Scientist: The target is phage tail assembly chaperone protein, E, or 41 or 14, from Psychrobacter: MSAEKETQSATTLCEFVKLPVGILVDGKRYHDIELTPITVGQSYAASMNARETDLQVLVDLATMTHVPALGRALTYDELDSASRQDGQRLEIARIALEKKEREQATKSA

The starting antibody Fv, with heavy (HC) and light (LC) chains each numbered sequentially, is: VH: EVTLKESGPALVKPTQTLTLTCTFSGFSLNAPFVIVGWIRQPPGKALEWLANISRTDVKAYNPSLKNRLTISKDTSKNQVVLTMTNMDPVDTATYYCARLYDSRFDVWGQGTMVTVSS VL: DIQMTQSPSSLSASVGDRVTITCLASEDISKNLAWYQQKPGKAPKLLIYAASNLQSGVPSRFSGSGSGTDYTLTISSLQPEDFATYYCQQFYRPPYTFGGGTKVEIK

Modelled complex:
């Protein structure tokens, strides 16, 4: 049996998450989440709209966390009101995403 | 260059099912933040959003039309298909597909005019 | 559903004028708003996203502002190619509703 040449599809850097509780938006829970890296420019733009009391790590995490059913990233308040269980799942996904990003960079070098 | 093109019949009869295909190039549904959506515009009237589909098959529909709409994709063919049942003359419109990228429809197809008439 | 009320429905202006178009959302949309330009027989063209970010390739005379429920598109010096219909659209949640449009005509 000859080895079949594996067809590699072009993949973009992201991390998919299915949240156990779901993010509440207007009375509906959203469980399907995509995380992607953000640029320094995206972080800066999000920070310009942040309140003085907003935590930068949550500003960035909300900006990284996309809800396909909404077609957008989370707002700070949507992330801040998430269950602790969901928040932990998102942090695990962010760490996994950061690992993928470093691995992709060393492959390009 | 990113492009999208709508295809389907220009004329359908009342009660028939409309099937529209969006064929796109220059991007993949596998990219993050990328969603393909359908929007229509009756002649001389405002735009109306119909449906979206993401790479993980997450779908959203305009609730005023939810029982009539089905959206699907074939990522390998760079196609998204919209099906709309029980067409009526009020559904006469130009139908657009567009790429939704992070809270914006940033690239639109040219549109296809669909007339619903006996 | 989030209702988007756009005003005025039409306006007449001269080349060089400053033009302001407003869009009022029925609830707070957290700056999840886009502005489009549409010329007759053409698809809409994105101008502004996230209330204030200029889309690549769009002239700097276009700007967006606002927060909460109140949003504004400004054209600082109207050019002949800017005579068109302008639409806002909210992206806070589905259905992604559009404003009724503002037709900008030559005076």
């Amino acid at each position: 049996m000859s080895a079949e040449k594996e067809t590699q599809s072009a993949t973009t850097l992201c991390e998919f998450v299915k949240l156990p509780v779901g993010i509440l938006v207007d009375g509906k829970r959203y469980h399907d989440i995509e995380l992607t890296p953000i640029t320094v420019g995206q972080s800066y733009a999000a920070s310009m709209n942040a309140r003085e009391t907003d935590l930068q790590v949550l500003v960035d995490l909300a900006t990284m966390t996309h809800v396909p059913a909404l077609g957008r990233a989370l707002t700070y308040d949507e992330l801040d009101s998430a269950s602790r269980q969901d928040g932990q799942r998102l942090e695990i996904a962010r760490i996994a995403l950061e690992k993928k990003e470093r691995e992709q960079a060393t492959k390009s070098a | 260059e990113v492009t999208l093109k709508e295809s389907g019949p220009a004329l359908v009869k009342p009660t028939q099912t409309l099937t529209l295909t969006c064929t796109f190039s220059g991007f993949s549904l596998n990219a993050p933040f990328v969603i393909v959506g359908w929007i229509r515009q009756p002649p001389g009237k405002a735009l109306e959003w119909l449906a979206n589909i993401s790479r993980t098959d997450v779908k959203a529909y305009n609730p005023s039309l939810k029982n009539r709409l089905t959206i699907s994709k074939d990522t390998s063919k760079n196609q998204v298909v919209l099906t709309m049942t029980n067409m009526d003359p009020v559904d006469t419109a130009t139908y657009y597909c567009a790429r939704l990228y992070d809270s914006r429809f940033d690239v639109w197809g040219q549109g296809t005019m669909v007339t619903v008439s006996s | 559903d989030i209702q988007m009320t756009q005003s005025p429905s039409s306006l007449s202006a001269s080349v060089g004028d400053r033009v302001t178009i407003t869009c009022l959302a029925s609830e707070d949309i957290s700056k999840n708003l886009a502005w489009y330009q549409q010329k007759p027989g053409k698809a809409p063209k994105l101008l502004i996203y996230a209330a204030s970010n200029l889309q690549s390739g769009v002239p700097s005379r276009f700007s967006g502002s606002g927060s909460g429920t109140d949003y504004t598109l400004t054209i600082s010096s109207l050019q002949p190619e800017d005579f068109a219909t302008y639409y806002c659209q909210q992206f806070y949640r589905p259905p992604y509703t559009f404003g009724g449009g503002t037709k900008v005509e030559i005076k």

Colleague: All structures and binding outcomes here are computed, not measured.

Scientist: Will the target be bound less tightly after HC P32Y + LC Y92W?

Colleague: Yes, the prediction is less tightly, so the start remains the running best. HC P32 rests against target T12 and T36, while LC Y92 lies against target R72 and makes a backbone hydrogen bond with it. The variant cannot be placed reliably, so its contacts are unknown and neither substitution can be blamed alone.

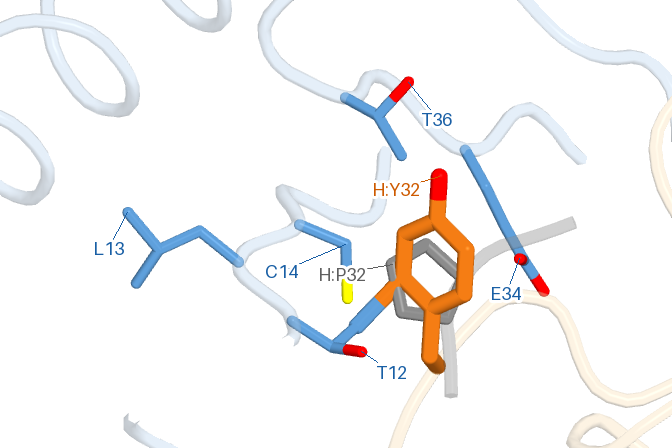
HC P32Y, with the old side chain gray, the new one orange, and target T12, C14, E34 and T36 blue. These views use one predicted model apiece and draw its polar contacts as dashes; a bond that most other predictions lack is treated as absent in the text.

Scientist: Is the interaction likely to be reinforced by HC P32G + HC I35V?

Colleague: No, it is predicted to be undermined, and we keep the start. Both substitutions trim contacting residues, HC I35 being a partner of target P68. Glycine may also loosen CDR-H1, but with no dependable bound structure, that is conjecture.

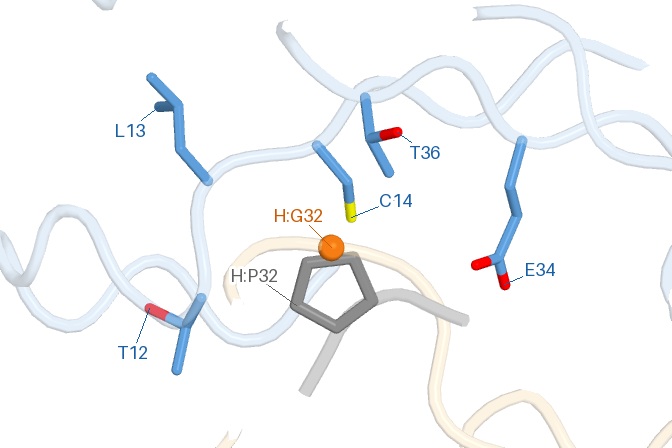
HC P32G beside target T12, C14, E34 and T36.

Scientist: Does HC F33K compromise recognition of the target?

Colleague: No, predicted recognition improves, making this the running best. Phenylalanine lies against target T36 and H66. Lysine keeps the H66 contact and forms a salt bridge with target E6. HC Y101 also engages target A3 and E6, although some contacts elsewhere lapse. A long, positive side chain seems suited to this acidic neighborhood.

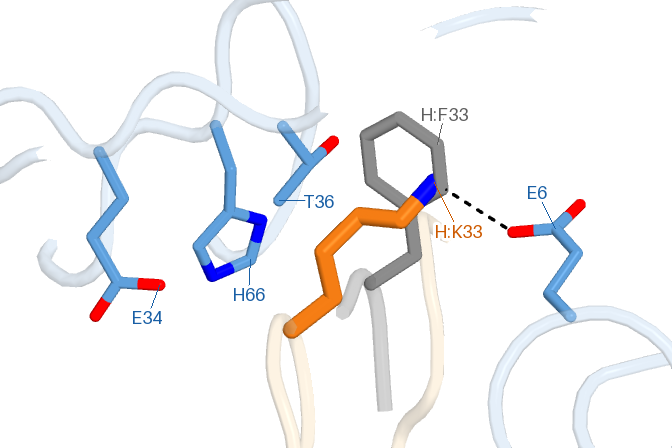
HC F33K among target E6, E34, T36 and H66.

Scientist: Would HC T56W + LC N32F outcompete the running best for the target?

Colleague: Yes, by a wide predicted margin, and both carry forward. Threonine meets only target F16, whereas tryptophan spans target C14, F16 and E34 and hydrogen-bonds to E34. LC N32 just grazes target R72, while phenylalanine settles against R72 and T75. Both rings plausibly bury more surface, though this trial cannot divide the credit.

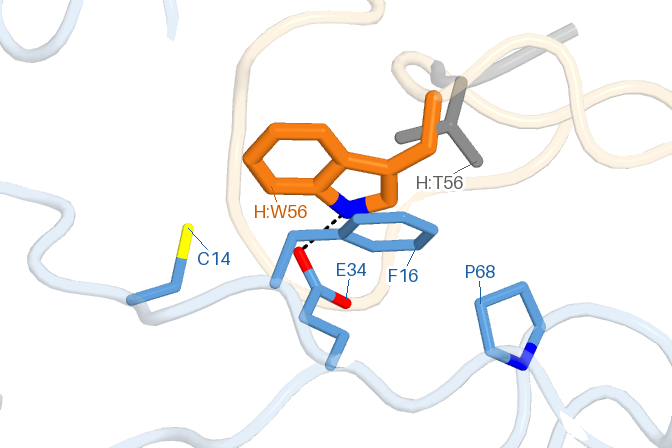
HC T56W with target C14, F16, E34 and P68.

Scientist: Does HC D102G undermine what the running best already does well?

Colleague: Yes, severely in the predictions, so aspartate stays. It only skims target H66, G71, R72 and A73, and glycine retains a faint touch on G71. Those contacts don't explain so large a loss. Perhaps aspartate shapes CDR-H3 or complements the charge of target R72.

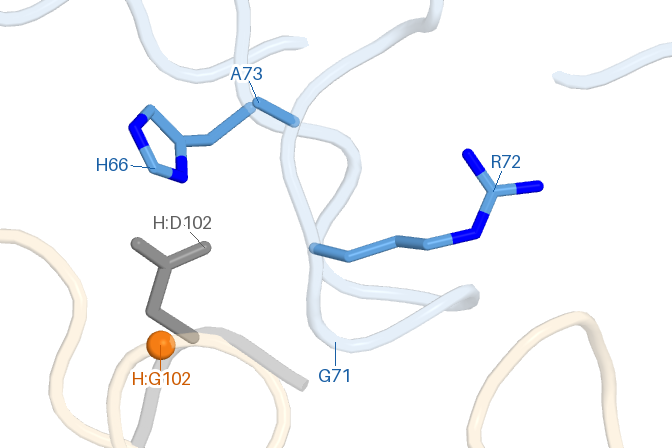
HC D102G near target H66, G71, R72 and A73.

Scientist: Does the HC R55N variant bind more tightly than the running best does?

Colleague: No, it is expected to bind about as tightly, and is not adopted. Arginine brushes target C14 and E34, and asparagine makes no lasting contact, so there appears to be little to lose.

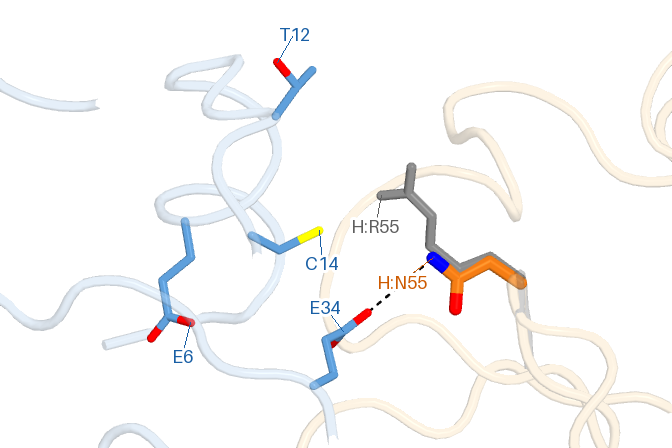
HC R55N with target E6, T12, C14 and E34.

Scientist: Will the target be held less tightly after HC W56T + LC F32Y?

Colleague: Yes, less tightly as modelled, so the running best stands. Tyrosine preserves the LC contacts with target R72 and T75. Threonine keeps target F16 but gives up C14 and E34, hydrogen bond included. That seems the likelier cost, even though HC R55 now forms a salt bridge with target E34.

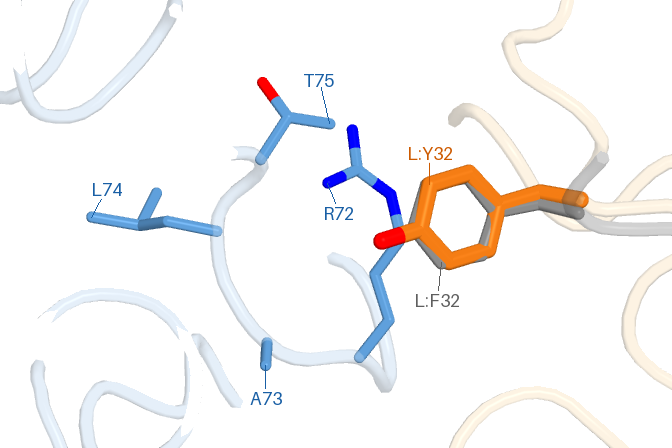
LC F32Y alongside target R72, A73, L74 and T75.

Scientist: Is HC A31V + HC R55I likely to reinforce the interaction?

Colleague: No, the prediction leaves it much as it is, and neither is kept. Valine reaches target T7, where alanine has no stable partner. Isoleucine, like arginine, only grazes target E34. Extra contact at this edge apparently need not bring a net gain.

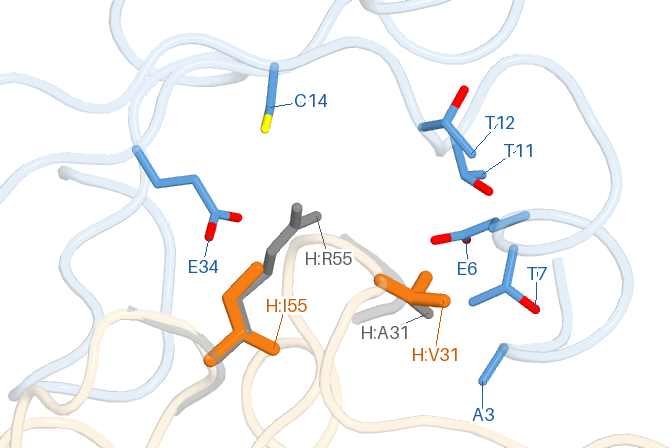
HC A31V + HC R55I with target E6, T7, T12, C14 and E34.

Scientist: Does HC W56I + LC E27L compromise recognition?

Colleague: No, computed recognition is essentially unaffected, and the running best is unchanged. Isoleucine retains target F16 but loses tryptophan's contacts with C14 and E34. Leucine removes a negative charge near target D26 and hardly touches it. Relief of repulsion might offset the lost contacts, or isoleucine might simply be an adequate hydrophobic replacement.

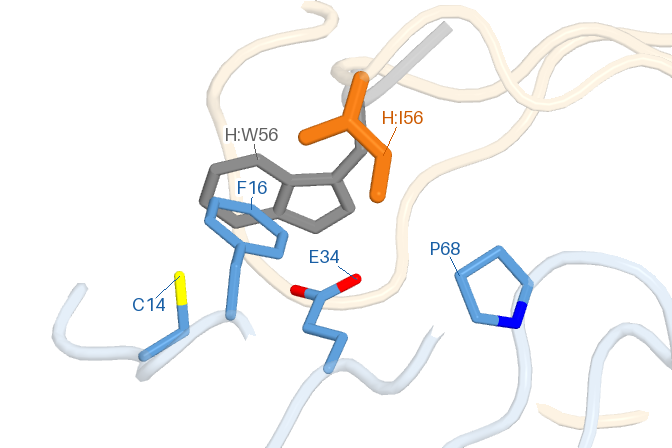
HC W56I beside target C14, F16, E34 and P68.

Scientist: Would HC N30F + LC S30F outcompete the running best?

Colleague: Plausibly not; they are predicted to be evenly matched, so both substitutions are set aside. HC position 30 goes from no persistent contact to brushing target T12, while LC position 30 loses its slight touch on target T75. Neither ring seems to find a surface to cover.

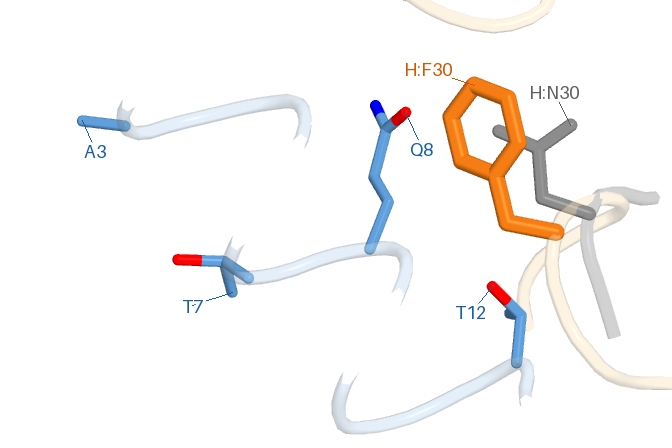
HC N30F with target A3, T7, Q8 and T12.

Scientist: Does LC S30T undermine what the running best does well?

Colleague: No, it keeps pace in the predictions, and serine is retained. Both small hydroxyl side chains only skim target T75, suggesting a peripheral position.

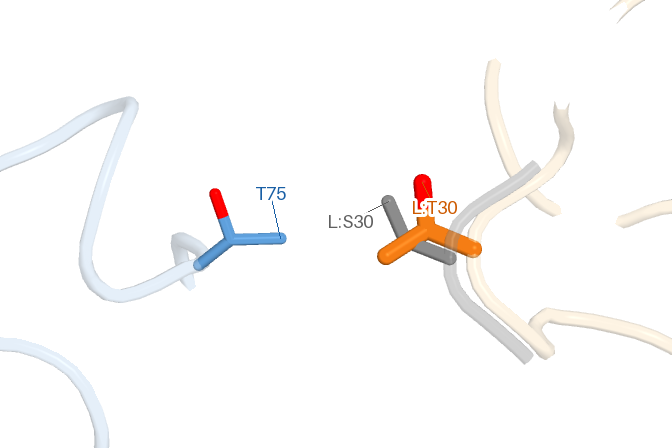
LC S30T near target T75.

Scientist: Does the HC V58I + LC F91S variant bind more tightly than the running best?

Colleague: Yes, it is predicted to bind more tightly and becomes the running best. Isoleucine meets target F16, D32, P68 and A69, just as valine does. Serine, like phenylalanine, scarcely reaches target L70 and R72. The contacts don't explain the gain, though isoleucine might fill its patch more snugly.

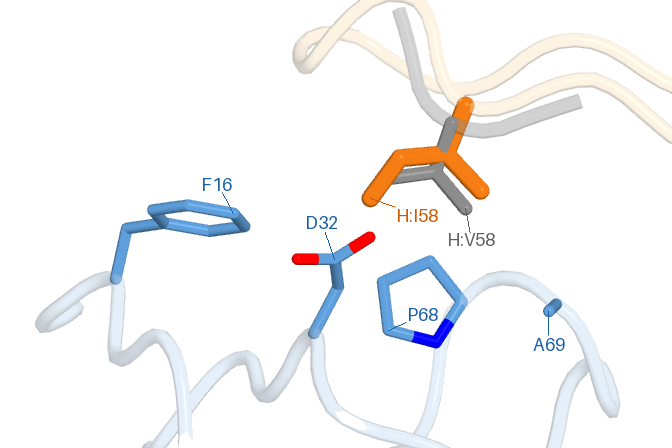
HC V58I among target F16, D32, P68 and A69.

Scientist: Will the target be bound less tightly after HC I35Y + HC W56N?

Colleague: Yes, weaker binding is predicted, and both are dropped. Tyrosine keeps isoleucine's contact with target P68 and adds G71. Asparagine keeps target F16 but loses C14 and E34, and HC K33 loses its hold on target E34 and T36. Removing the broad ring may be responsible, but tyrosine's bulk could also matter.

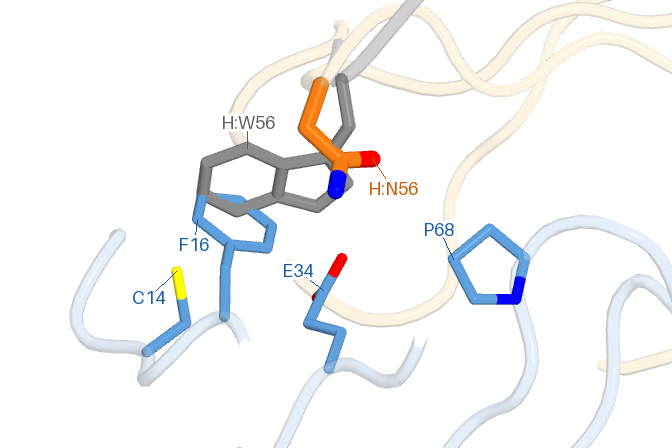
HC W56N with target C14, F16, E34 and P68.

Scientist: Is the interaction likely to be reinforced by HC W56L + LC Y92P?

Colleague: No, it is predicted to be greatly undermined, so the running best holds. Leucine reaches target F16 and E34 but lacks tryptophan's C14 contact and hydrogen bond. Proline preserves the backbone hydrogen bond with target R72 but loses tyrosine's packing there. Losing aromatic surface on both chains is a plausible cause, and proline may also strain CDR-L3.

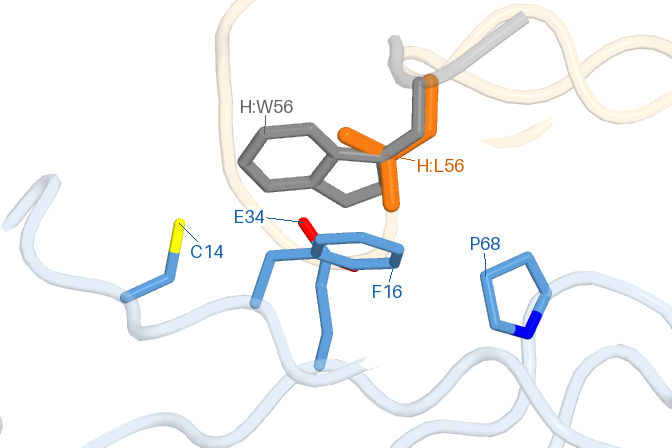
HC W56L beside target C14, F16, E34 and P68.

Scientist: Does HC A60V + LC R93V compromise recognition of the target?

Colleague: No, modelled recognition improves, and both are kept. HC V60 sits against target A69, which alanine hardly reaches. LC V93 gives up arginine's salt bridge with target D26 but still touches that residue and adds L70. Elsewhere, HC R104 gains a hydrogen bond to the backbone of target M1. Closer nonpolar packing may outweigh the lost charge pair, though neither substitution is tested alone.

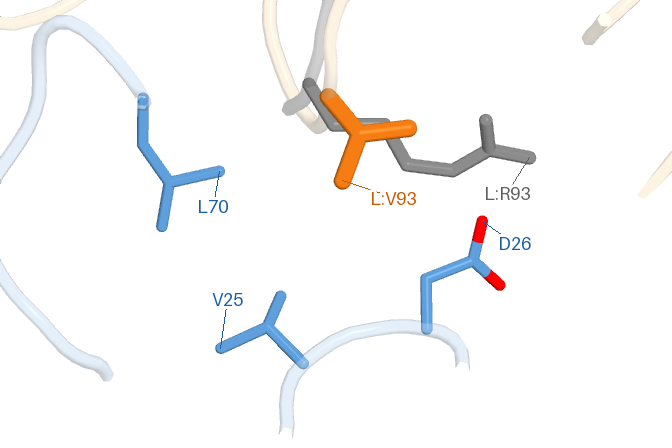
LC R93V with target V25, D26 and L70.

Scientist: Which design is best overall?

Colleague: That last one, predicted to be far better than the start. It carries HC F33K + T56W + V58I + A60V and LC N32F + F91S + R93V: VH: EVTLKESGPALVKPTQTLTLTCTFSGFSLNAPKVIVGWIRQPPGKALEWLANISRWDIKVYNPSLKNRLTISKDTSKNQVVLTMTNMDPVDTATYYCARLYDSRFDVWGQGTMVTVSS VL: DIQMTQSPSSLSASVGDRVTITCLASEDISKFLAWYQQKPGKAPKLLIYAASNLQSGVPSRFSGSGSGTDYTLTISSLQPEDFATYYCQQSYVPPYTFGGGTKVEIK

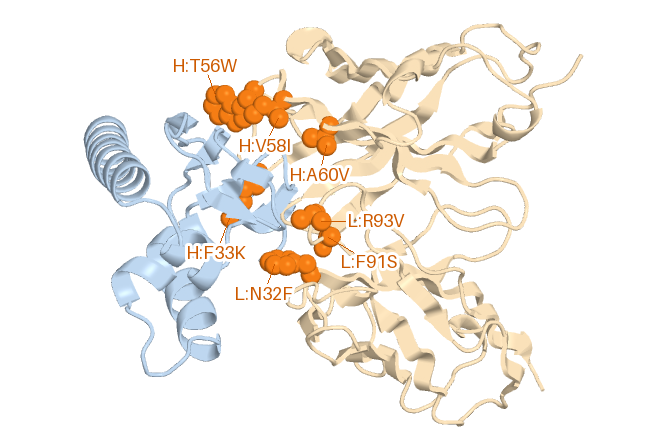
The final complex, with the target pale blue, the binder pale orange, and side chains that differ from the start as orange spheres.

Scientist: What does this target want from a binder?

Colleague: The predictions favor lysine at HC 33 facing target E6, the only gain traced to a single substitution. They also favor a large hydrophobic residue at HC 56 over target F16, with tryptophan reaching C14 and E34 too. Branched nonpolar side chains at HC 58, HC 60 and LC 93 appear to suit target P68 to L70, as do aromatic rings at LC 32 and LC 92 against target R72, although that evidence comes from paired substitutions.

They favor keeping HC D102, despite its light contacts, and more tentatively HC P32 and I35. They argue against glycine at HC 102 and, again from pairs, small polar residues at HC 56 and proline at LC 92. The substitutions tried at HC 30, 31 and 55 and LC 30 offer no clear predicted benefit.